The starting design is a 71-residue minibinder that lays its fourth strand alongside a strand of its target, a predicted RNA methylase from Methanopyri. Every structure and binding effect described here is computed rather than measured.

Target: MIDRRLAMELDGLEGFPEPKLSLEQYETPGEIVRVLLSIADREFGLECSRVLDLGAGTGRIGIGAALAGACEVTCVEVDSKAVEVARRNVKRAGVEDRVEVVEADVRDFEPEDQYDVTIMNPPFGAQRRGADRPFVEVALEASSGVVSLHRAGTEEFWKRRARELGATCDAIGVVRFPIPAMYPHHRSRIRHVDAVVLVFKKVD

Starting design: DNIIEVTLKDKDGKPVTFKFDLDDLIVEVTSPDDIDYVIIILEEPKDGHLYVTITVTDKDGNVATVRVRKD

Backbone model:
């Protein structure tokens, strides 16, 4: 279910046609999506759940959640070009009956109903300081639990911020993974991302 | 010997270096640039102990996984 075959299927989906540095766009590798889904399933359960994917990009996390057994998935993405790709990927993966893609800024997203879990890879704030803060805030407003990637080394900040937002935050994993580098000269090079996997839980 | 040594940051941001010998559950990676993925997951406690699963994938697609007692 949440295995290497799932990761390979997600890697085969259509990527960003014109990745935007200002939005910190890259494809989350299918293996990393698999890890996030495995943690979400362990901590909160995915079978027939309602899942939120904030900053969904081309939809890998949300589509992966549906393929892993979620019954309803909402992907929220601000970039209209990424939204079009995500909708094609939803159809390609055969999950359009369970996955909705919403074009919105996370700050303007108003969920109709509560979600069981938010699974996300928000921007790390390399381009705009604090760019990931509204994602965590909305995720905790919208869902009982959150599984999220953040820049390695931000664990203590998020633990403190979670308490301010009425939640706990635990670091469950550390990952390093490759992504294509973006250069002005169109050189194809690999760079690595170092991230922490954080689990947030709302305190009742 | 199949030894892989990996240096990564733990959840506290400190560098952690592991050597993995696949025969003795020690894996040593000689070059970080040959490594594509490192995945370190804190397991649920078992028998009163904390375990960490470390999975390393090199650029050729070779995978090594070890389970290490953290405490």
């Amino acid at each position: 279910m949440i295995d290497r075959r799932l990761a390979m299927e997600l890697d085969g989906l259509e990527g960003f046609p014109e990745p935007k540095l200002s939005l910190e766009q890259y494809e989350t590798p299918g293996e990393i999506v698999r890890v996030l889904l495995s943690i979400a399933d362990r901590e909160f359960g995915l079978e027939c759940s309602r899942v939120l994917d904030l900053g969904a990009g081309t939809g890998r996390i949300g589509i992966g959640a549906a393929l892993a057994g979620a019954c309803e998935v909402t992907c929220v993405e601000v970039d209209s070009k990424a939204v079009e790709v995500a909708r094609r990927n939803v159809k390609r993966a055969g999950v359009e009956d369970r996955v909705e893609v919403v074009e919105a800024d996370v700050r303007d997203f108003e969920p109709e109903d509560q979600y069981d879990v938010t699974i996300m890879n928000p921007p790390f704030g390399a381009q705009r300081r604090g760019a990931d803060r509204p994602f965590v805030e909305v995720a905790l407003e919208a869902s009982s639990g959150v599984v999220s990637l953040h820049r390695a080394g931000t664990e203590e900040f998020w633990k403190r911020r979670a308490r301010e937002l009425g939640a706990t935050c635990d670091a469950i994993g550390v990952v390093r993974f490759p992504i294509p580098a973006m250069y002005p000269h169109h050189r194809s090079r690999i760079r690595h991302v170092d991230a922490v996997v954080l689990v947030f839980k709302k305190v009742d | 010997d199949n030894i892989i040594e990996v240096t990564l940051k733990d959840k506290d941001g400190k560098p952690v270096t592991f050597k993995f010998d696949l025969d003795d559950l020690i894996v040593e990676v000689t070059s970080p640039d040959d490594i594509d993925y490192v995945i370190i997951i804190l397991e649920e406690p078992k028998d009163g102990h904390l375990y960490v699963t470390i999975t390393v994938t090199d650029k050729d697609g070779n995978v090594a996984t070890v389970r290490v007692r953290k405490d």

Binder Val38, Ile40 and Leu42 form backbone hydrogen bonds with target Arg176, Val174 and Ile172, respectively. Between them, binder Tyr37 and Ile39 reach toward the target helix carrying Glu31, Ile32 and Val35. At either end, binder Asp36 rests on target Pro178, and binder Glu44 forms a salt bridge with target Arg42.

Do Phe18Val and Pro32Ser together tend to improve or spoil binding?

Prediction: They tend to improve it. Neither position, in strand 2 and a loop respectively, touches the target steadily before or after, so the effect is probably indirect. Binder Phe20 and Val27 now meet target Val174, and binder Leu25 meets target Glu155, while the hydrogen bond and salt bridge to target Arg42 disappear. Both edits carry forward into the parent sequence, the best design so far.

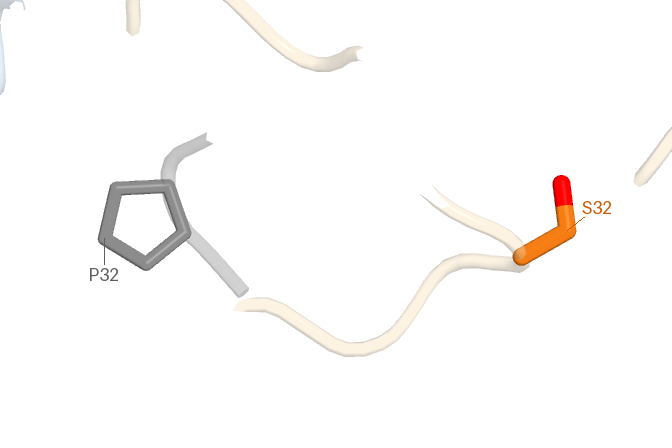
Pro32Ser, with the old side chain gray and the new one orange; target residues, blue in other close-ups, are too distant to appear. Each close-up shows one of several predicted models, with close polar atoms joined by dashes; the description keeps to bonds found in a majority of the models.

Is the Tyr37Glu variant a stronger binder than the parent sequence?

Prediction: No, far weaker. The tyrosine nestles among target Pro29, Glu31, Ile32, Phe177 and Pro178, whereas the variant cannot be placed reliably. Glutamate likely leaves this mostly nonpolar pocket unfilled and brings a negative charge near target Glu31.

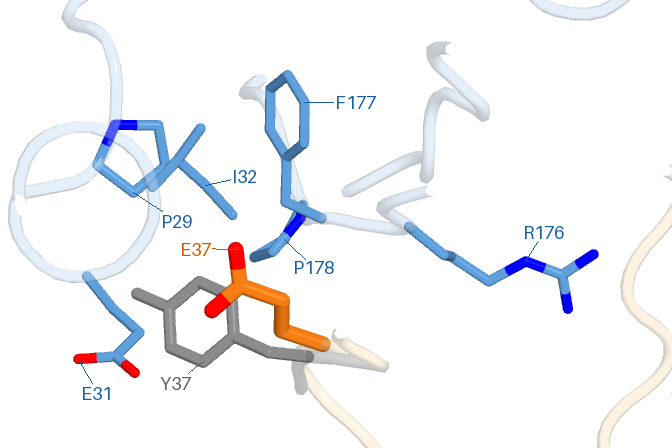
Tyr37Glu overlaid on the parent pose, with target Pro29, Glu31, Ile32, Phe177 and Pro178.

Which binds more strongly, Val38Leu or the parent sequence?

Prediction: The parent, by far. Leucine keeps the backbone bond to target Arg176, but the binder shifts. Its Ile41 gains target Val35, while its Val27 leaves target Val174 and its Asp36 loses a hydrogen bond to target His192. Valine, which branches close to the backbone, may support this paired strand better.

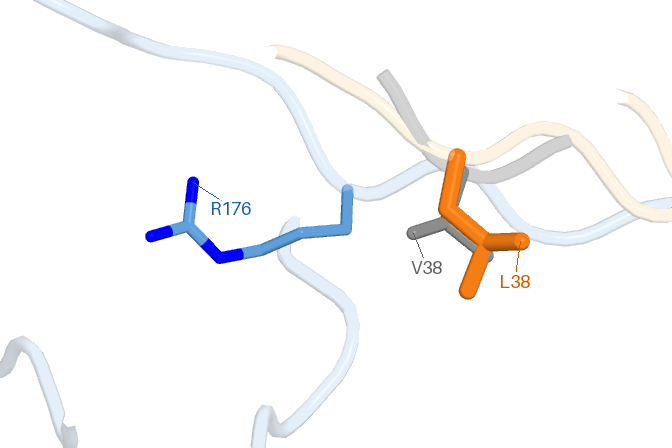
Val38Leu beside target Arg176.

Should we worry about what Asp36Asn and Val38Pro do to binding?

Prediction: Yes, it should worsen sharply. In the parent, these strand 4 residues engage target Pro178, His192 and Arg176; the variant has no dependable placement. Proline lacks the amide hydrogen used in strand pairing, making it the likelier cause, though the edits are not separated.

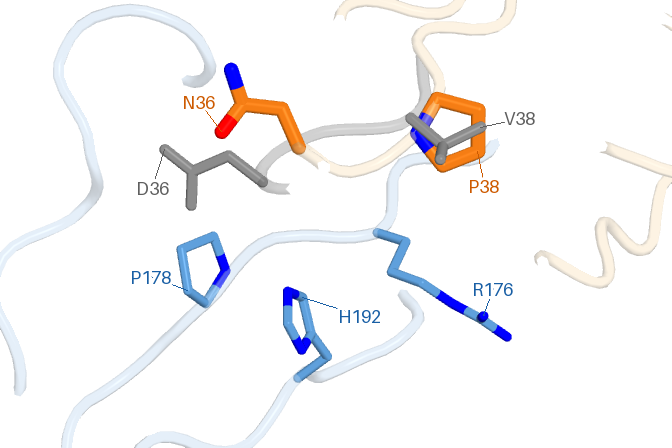
Asp36Asn and Val38Pro overlaid on the parent pose, with target Arg176, Pro178 and His192.

Does Val29Ile tend to help or harm binding?

Prediction: It tends to harm it greatly. This strand 3 residue grazes target Arg176 as valine, and target Ser188 and Arg189 as isoleucine. Contacts appear elsewhere with target Val35 and Arg4, but binder Asp36 loses target Pro178 and His192. The extra bulk may disturb the fit, although such faint local contacts hardly explain the loss.

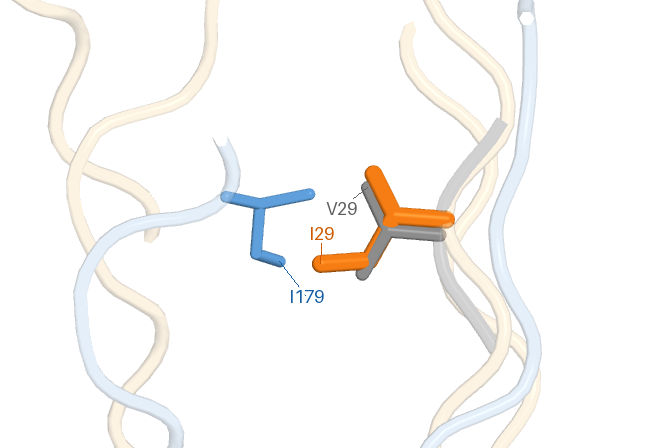
Val29Ile near target Ile179, with the parent overlaid on the new pose.

Is the variant with Tyr37His and Gly61Trp stronger than the parent sequence?

Prediction: No, much weaker. No trustworthy bound arrangement emerges. Histidine, smaller and more polar, probably fills the pocket by target Ile32 and Phe177 poorly. Binder Gly61, in strand 6, has no steady target contact, but tryptophan there could strain the fold.

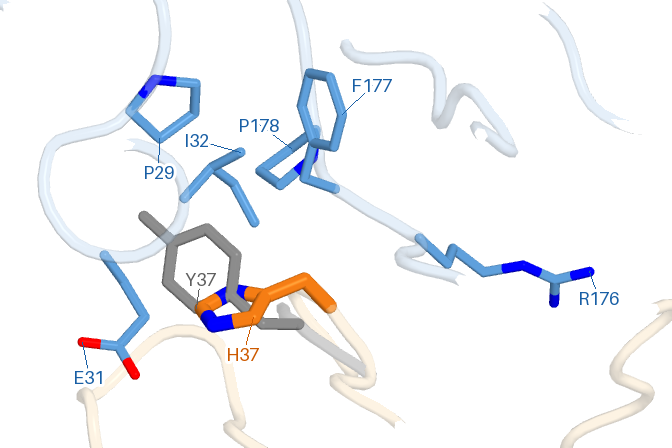
Tyr37His overlaid on the parent pose, with target Pro29, Ile32, Phe177 and Pro178.

How does Leu25Asp with Tyr37His rank against the parent sequence?

Prediction: The parent binds far more strongly. The variant's position is again uncertain. Besides changing the pocket residue, it puts an acid in strand 3 where leucine leans on target Glu155, which could cause repulsion. Histidine is never tested alone, so its share remains unclear.

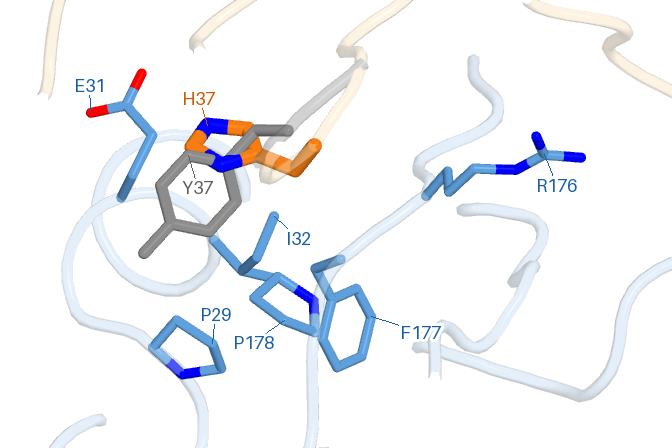
Tyr37His overlaid on the parent pose, with target Glu31, Ile32, Arg176 and Phe177.

Are Val38Glu and Ile40Thr cause for concern?

Prediction: Yes, binding is expected to fall steeply. The original residues pair with target Arg176 and Val174, and the variant finds no convincing fit. Both replacements can still make backbone bonds, which suggests that nonpolar side chains help hold this strand in place.

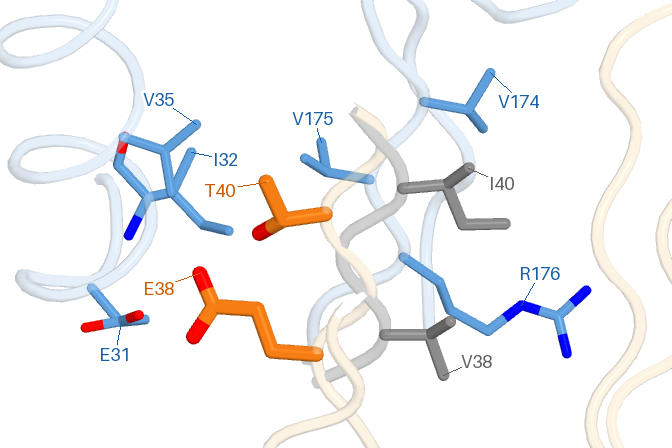
Val38Glu and Ile40Thr overlaid on the parent pose, with target Val174, Val175 and Arg176.

Do Phe20Ile and Leu25Tyr improve or spoil binding?

Prediction: They spoil it badly. Binder position 20, in strand 2, still touches target Val174. Tyrosine keeps target Glu155 and adds Val174 and Val196, and binder Val27 gains target Arg176. These contacts do not explain the result; losing the ring at position 20 or burying a hydroxyl at 25 might.

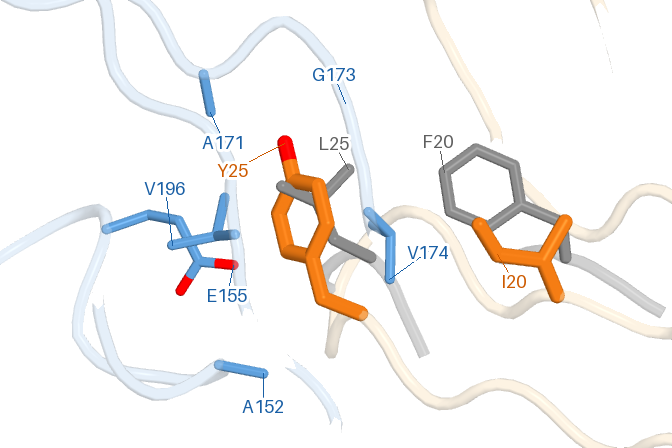
Phe20Ile and Leu25Tyr with target Glu155, Val174 and Val196.

Does Val27Arg make a stronger binder than the parent sequence?

Prediction: No, a weaker one. Valine in strand 3 sits against target Val174, while arginine finds no steady partner. The binder shifts, recovering its bonds to target Arg42 but losing the contacts of its own Phe20 and Leu25. A long, charged side chain seems ill suited to this nonpolar patch.

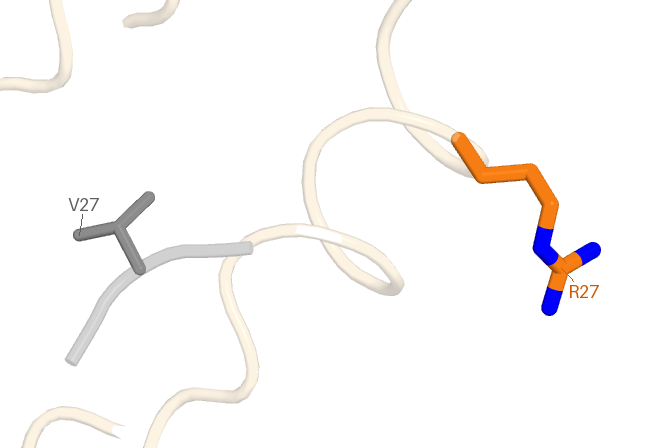
Val27Arg, with the parent overlaid on the new pose and no target residue near enough to draw.

Between Leu25Phe and the parent sequence, which binds more strongly?

Prediction: The variant appears stronger. Leucine rests only on target Glu155; phenylalanine keeps that contact, adds a backbone hydrogen bond to it, and reaches target Ala171, Gly173 and Val196. A flat ring plausibly suits the shallow surface over these small residues, so the earlier tyrosine variant may suffer from its hydroxyl or from Phe20Ile. Leu25Phe joins the parent sequence.

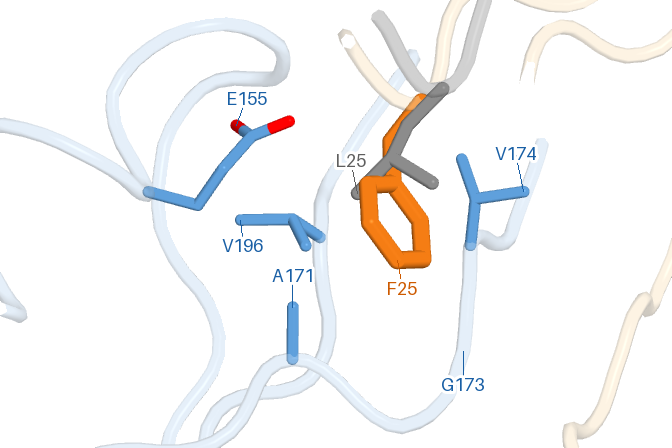
Leu25Phe with target Glu155, Ala171, Gly173, Val174 and Val196.

Should we worry about Asp24Asn?

Prediction: No, it seems to leave binding alone. Either side chain in this loop only brushes target Gly153 and Glu155, perhaps too lightly for the charge to matter. Binder Glu44 gains a contact with target Arg42, without evident benefit. The parent sequence stays unchanged.

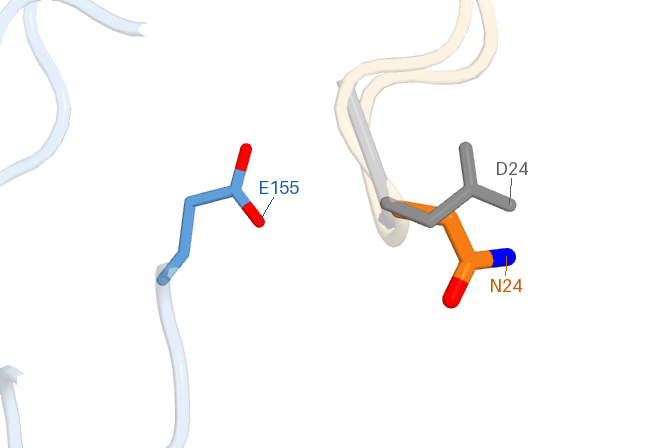
Asp24Asn beside target Glu155.

Does Asp24Asn combined with Glu44Asn tend to improve or spoil binding?

Prediction: It tends to improve it. Binder Glu44, in a loop, lies near the like-charged target Glu43, whereas asparagine there makes no steady contact. The binder's own Glu43 gains a salt bridge to target Arg42, and its Asn24 still only skims target Glu155. Since Asp24Asn alone changes little, Glu44Asn probably makes the difference by easing repulsion. Both edits join the parent sequence.

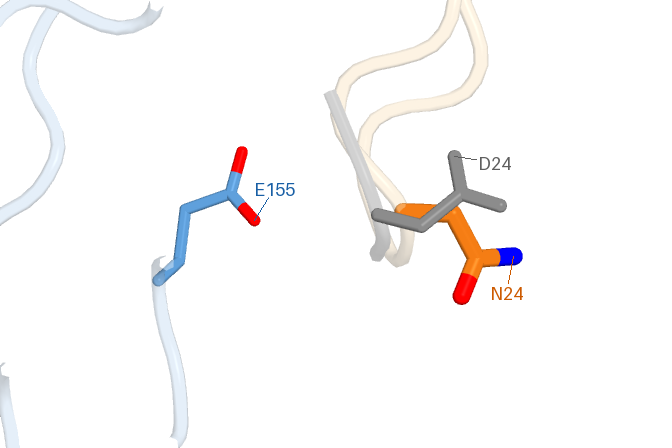
Asp24Asn in the two-edit variant, beside target Glu155.

Is the variant with Ile40Lys and Glu43Trp a stronger binder than the parent sequence?

Prediction: No, far weaker. Its placement on the target is unresolved. Lysine puts a charge where strand 4 pairs with target Val174, and tryptophan cannot keep the salt bridge to target Arg42. Either could be responsible.

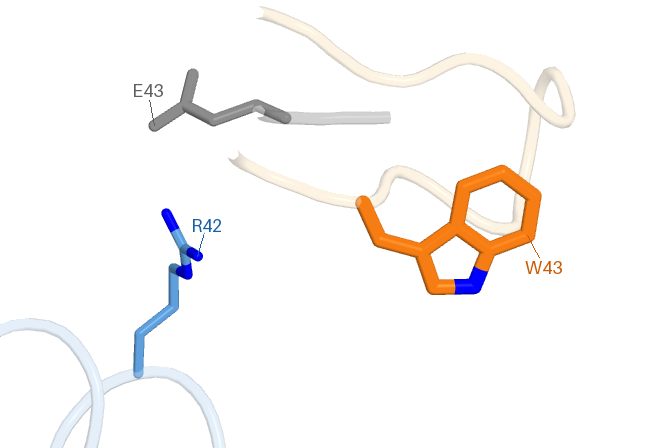
Glu43Trp overlaid on the parent pose, with target Arg42.

Which binds more strongly, Phe25Asp with Val27Asp or the parent sequence?

Prediction: The parent, by a wide margin. Binder position 25 trades broad packing for a like charge near target Glu155, and binder positions 27 and 20 both lose target Val174. The salt bridge to target Arg42 also goes. Repulsion and lost nonpolar contact likely act together.

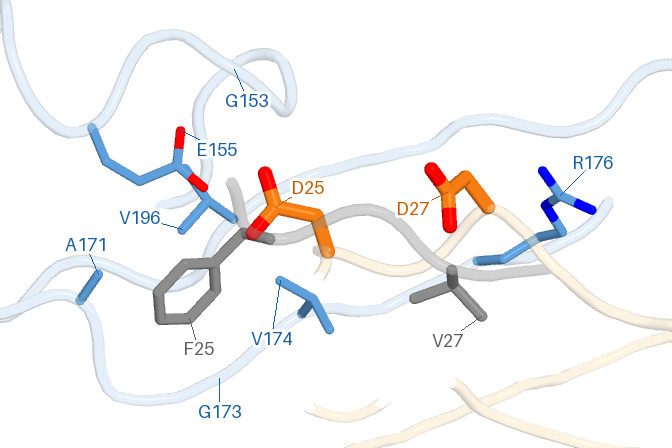
Phe25Asp and Val27Asp with target Glu155, Val174, Arg176 and Val196.

Is there reason to worry about Phe20Tyr with Val38Ser?

Prediction: Yes, binding should worsen greatly. Tyrosine still touches target Val174. Serine keeps the backbone bond to target Arg176 but loses valine's packing against it. Binder Val27 also loses its hydrogen bond to that arginine, and binder Phe25 leaves target Gly173. Serine may loosen the strand, although the tyrosine hydroxyl could contribute too.

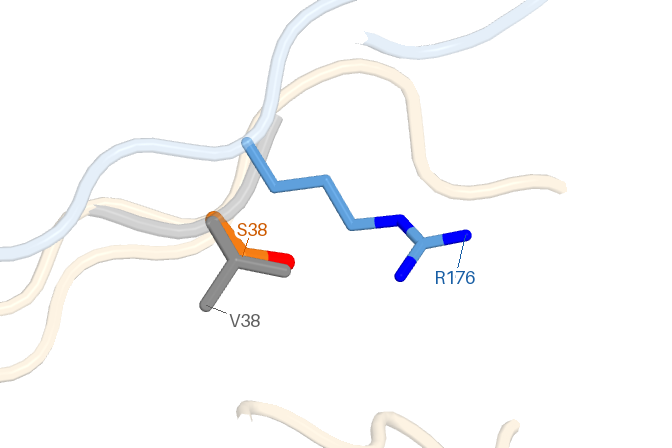
Val38Ser beside target Arg176.

The best design overall carries Phe18Val, Asp24Asn, Leu25Phe, Pro32Ser and Glu44Asn. It is predicted to bind far better than the starting design, with a confidently modelled interface.

Final design: DNIIEVTLKDKDGKPVTVKFDLDNFIVEVTSSDDIDYVIIILENPKDGHLYVTITVTDKDGNVATVRVRKD

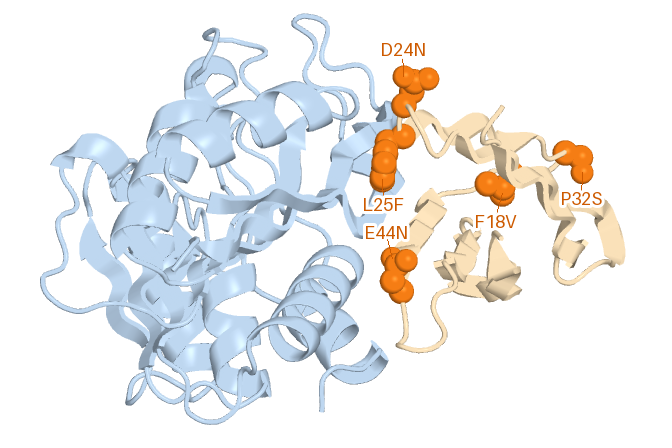
The final complex, with the target pale blue, the binder pale orange and side chains that differ from the start as orange spheres.

What, then, does this target want? The predictions favor a binder strand paired with target Ile172, Val174 and Arg176, with valine at binder position 38 and nonpolar residues at 39, 40 and 42. They favor tyrosine at 37 for the pocket by target Ile32 and Phe177. Alongside, phenylalanines at 20 and 25 and valine at 27 cover the patch around target Val174, while an acid at binder 43 and a neutral residue at 44 appear to suit target Arg42 and Glu43. The predictions argue against charge at binder positions 25, 27 and 37, against polar residues or proline at 38 and polar residues at 40, and against even slightly more bulk at 29 or 38.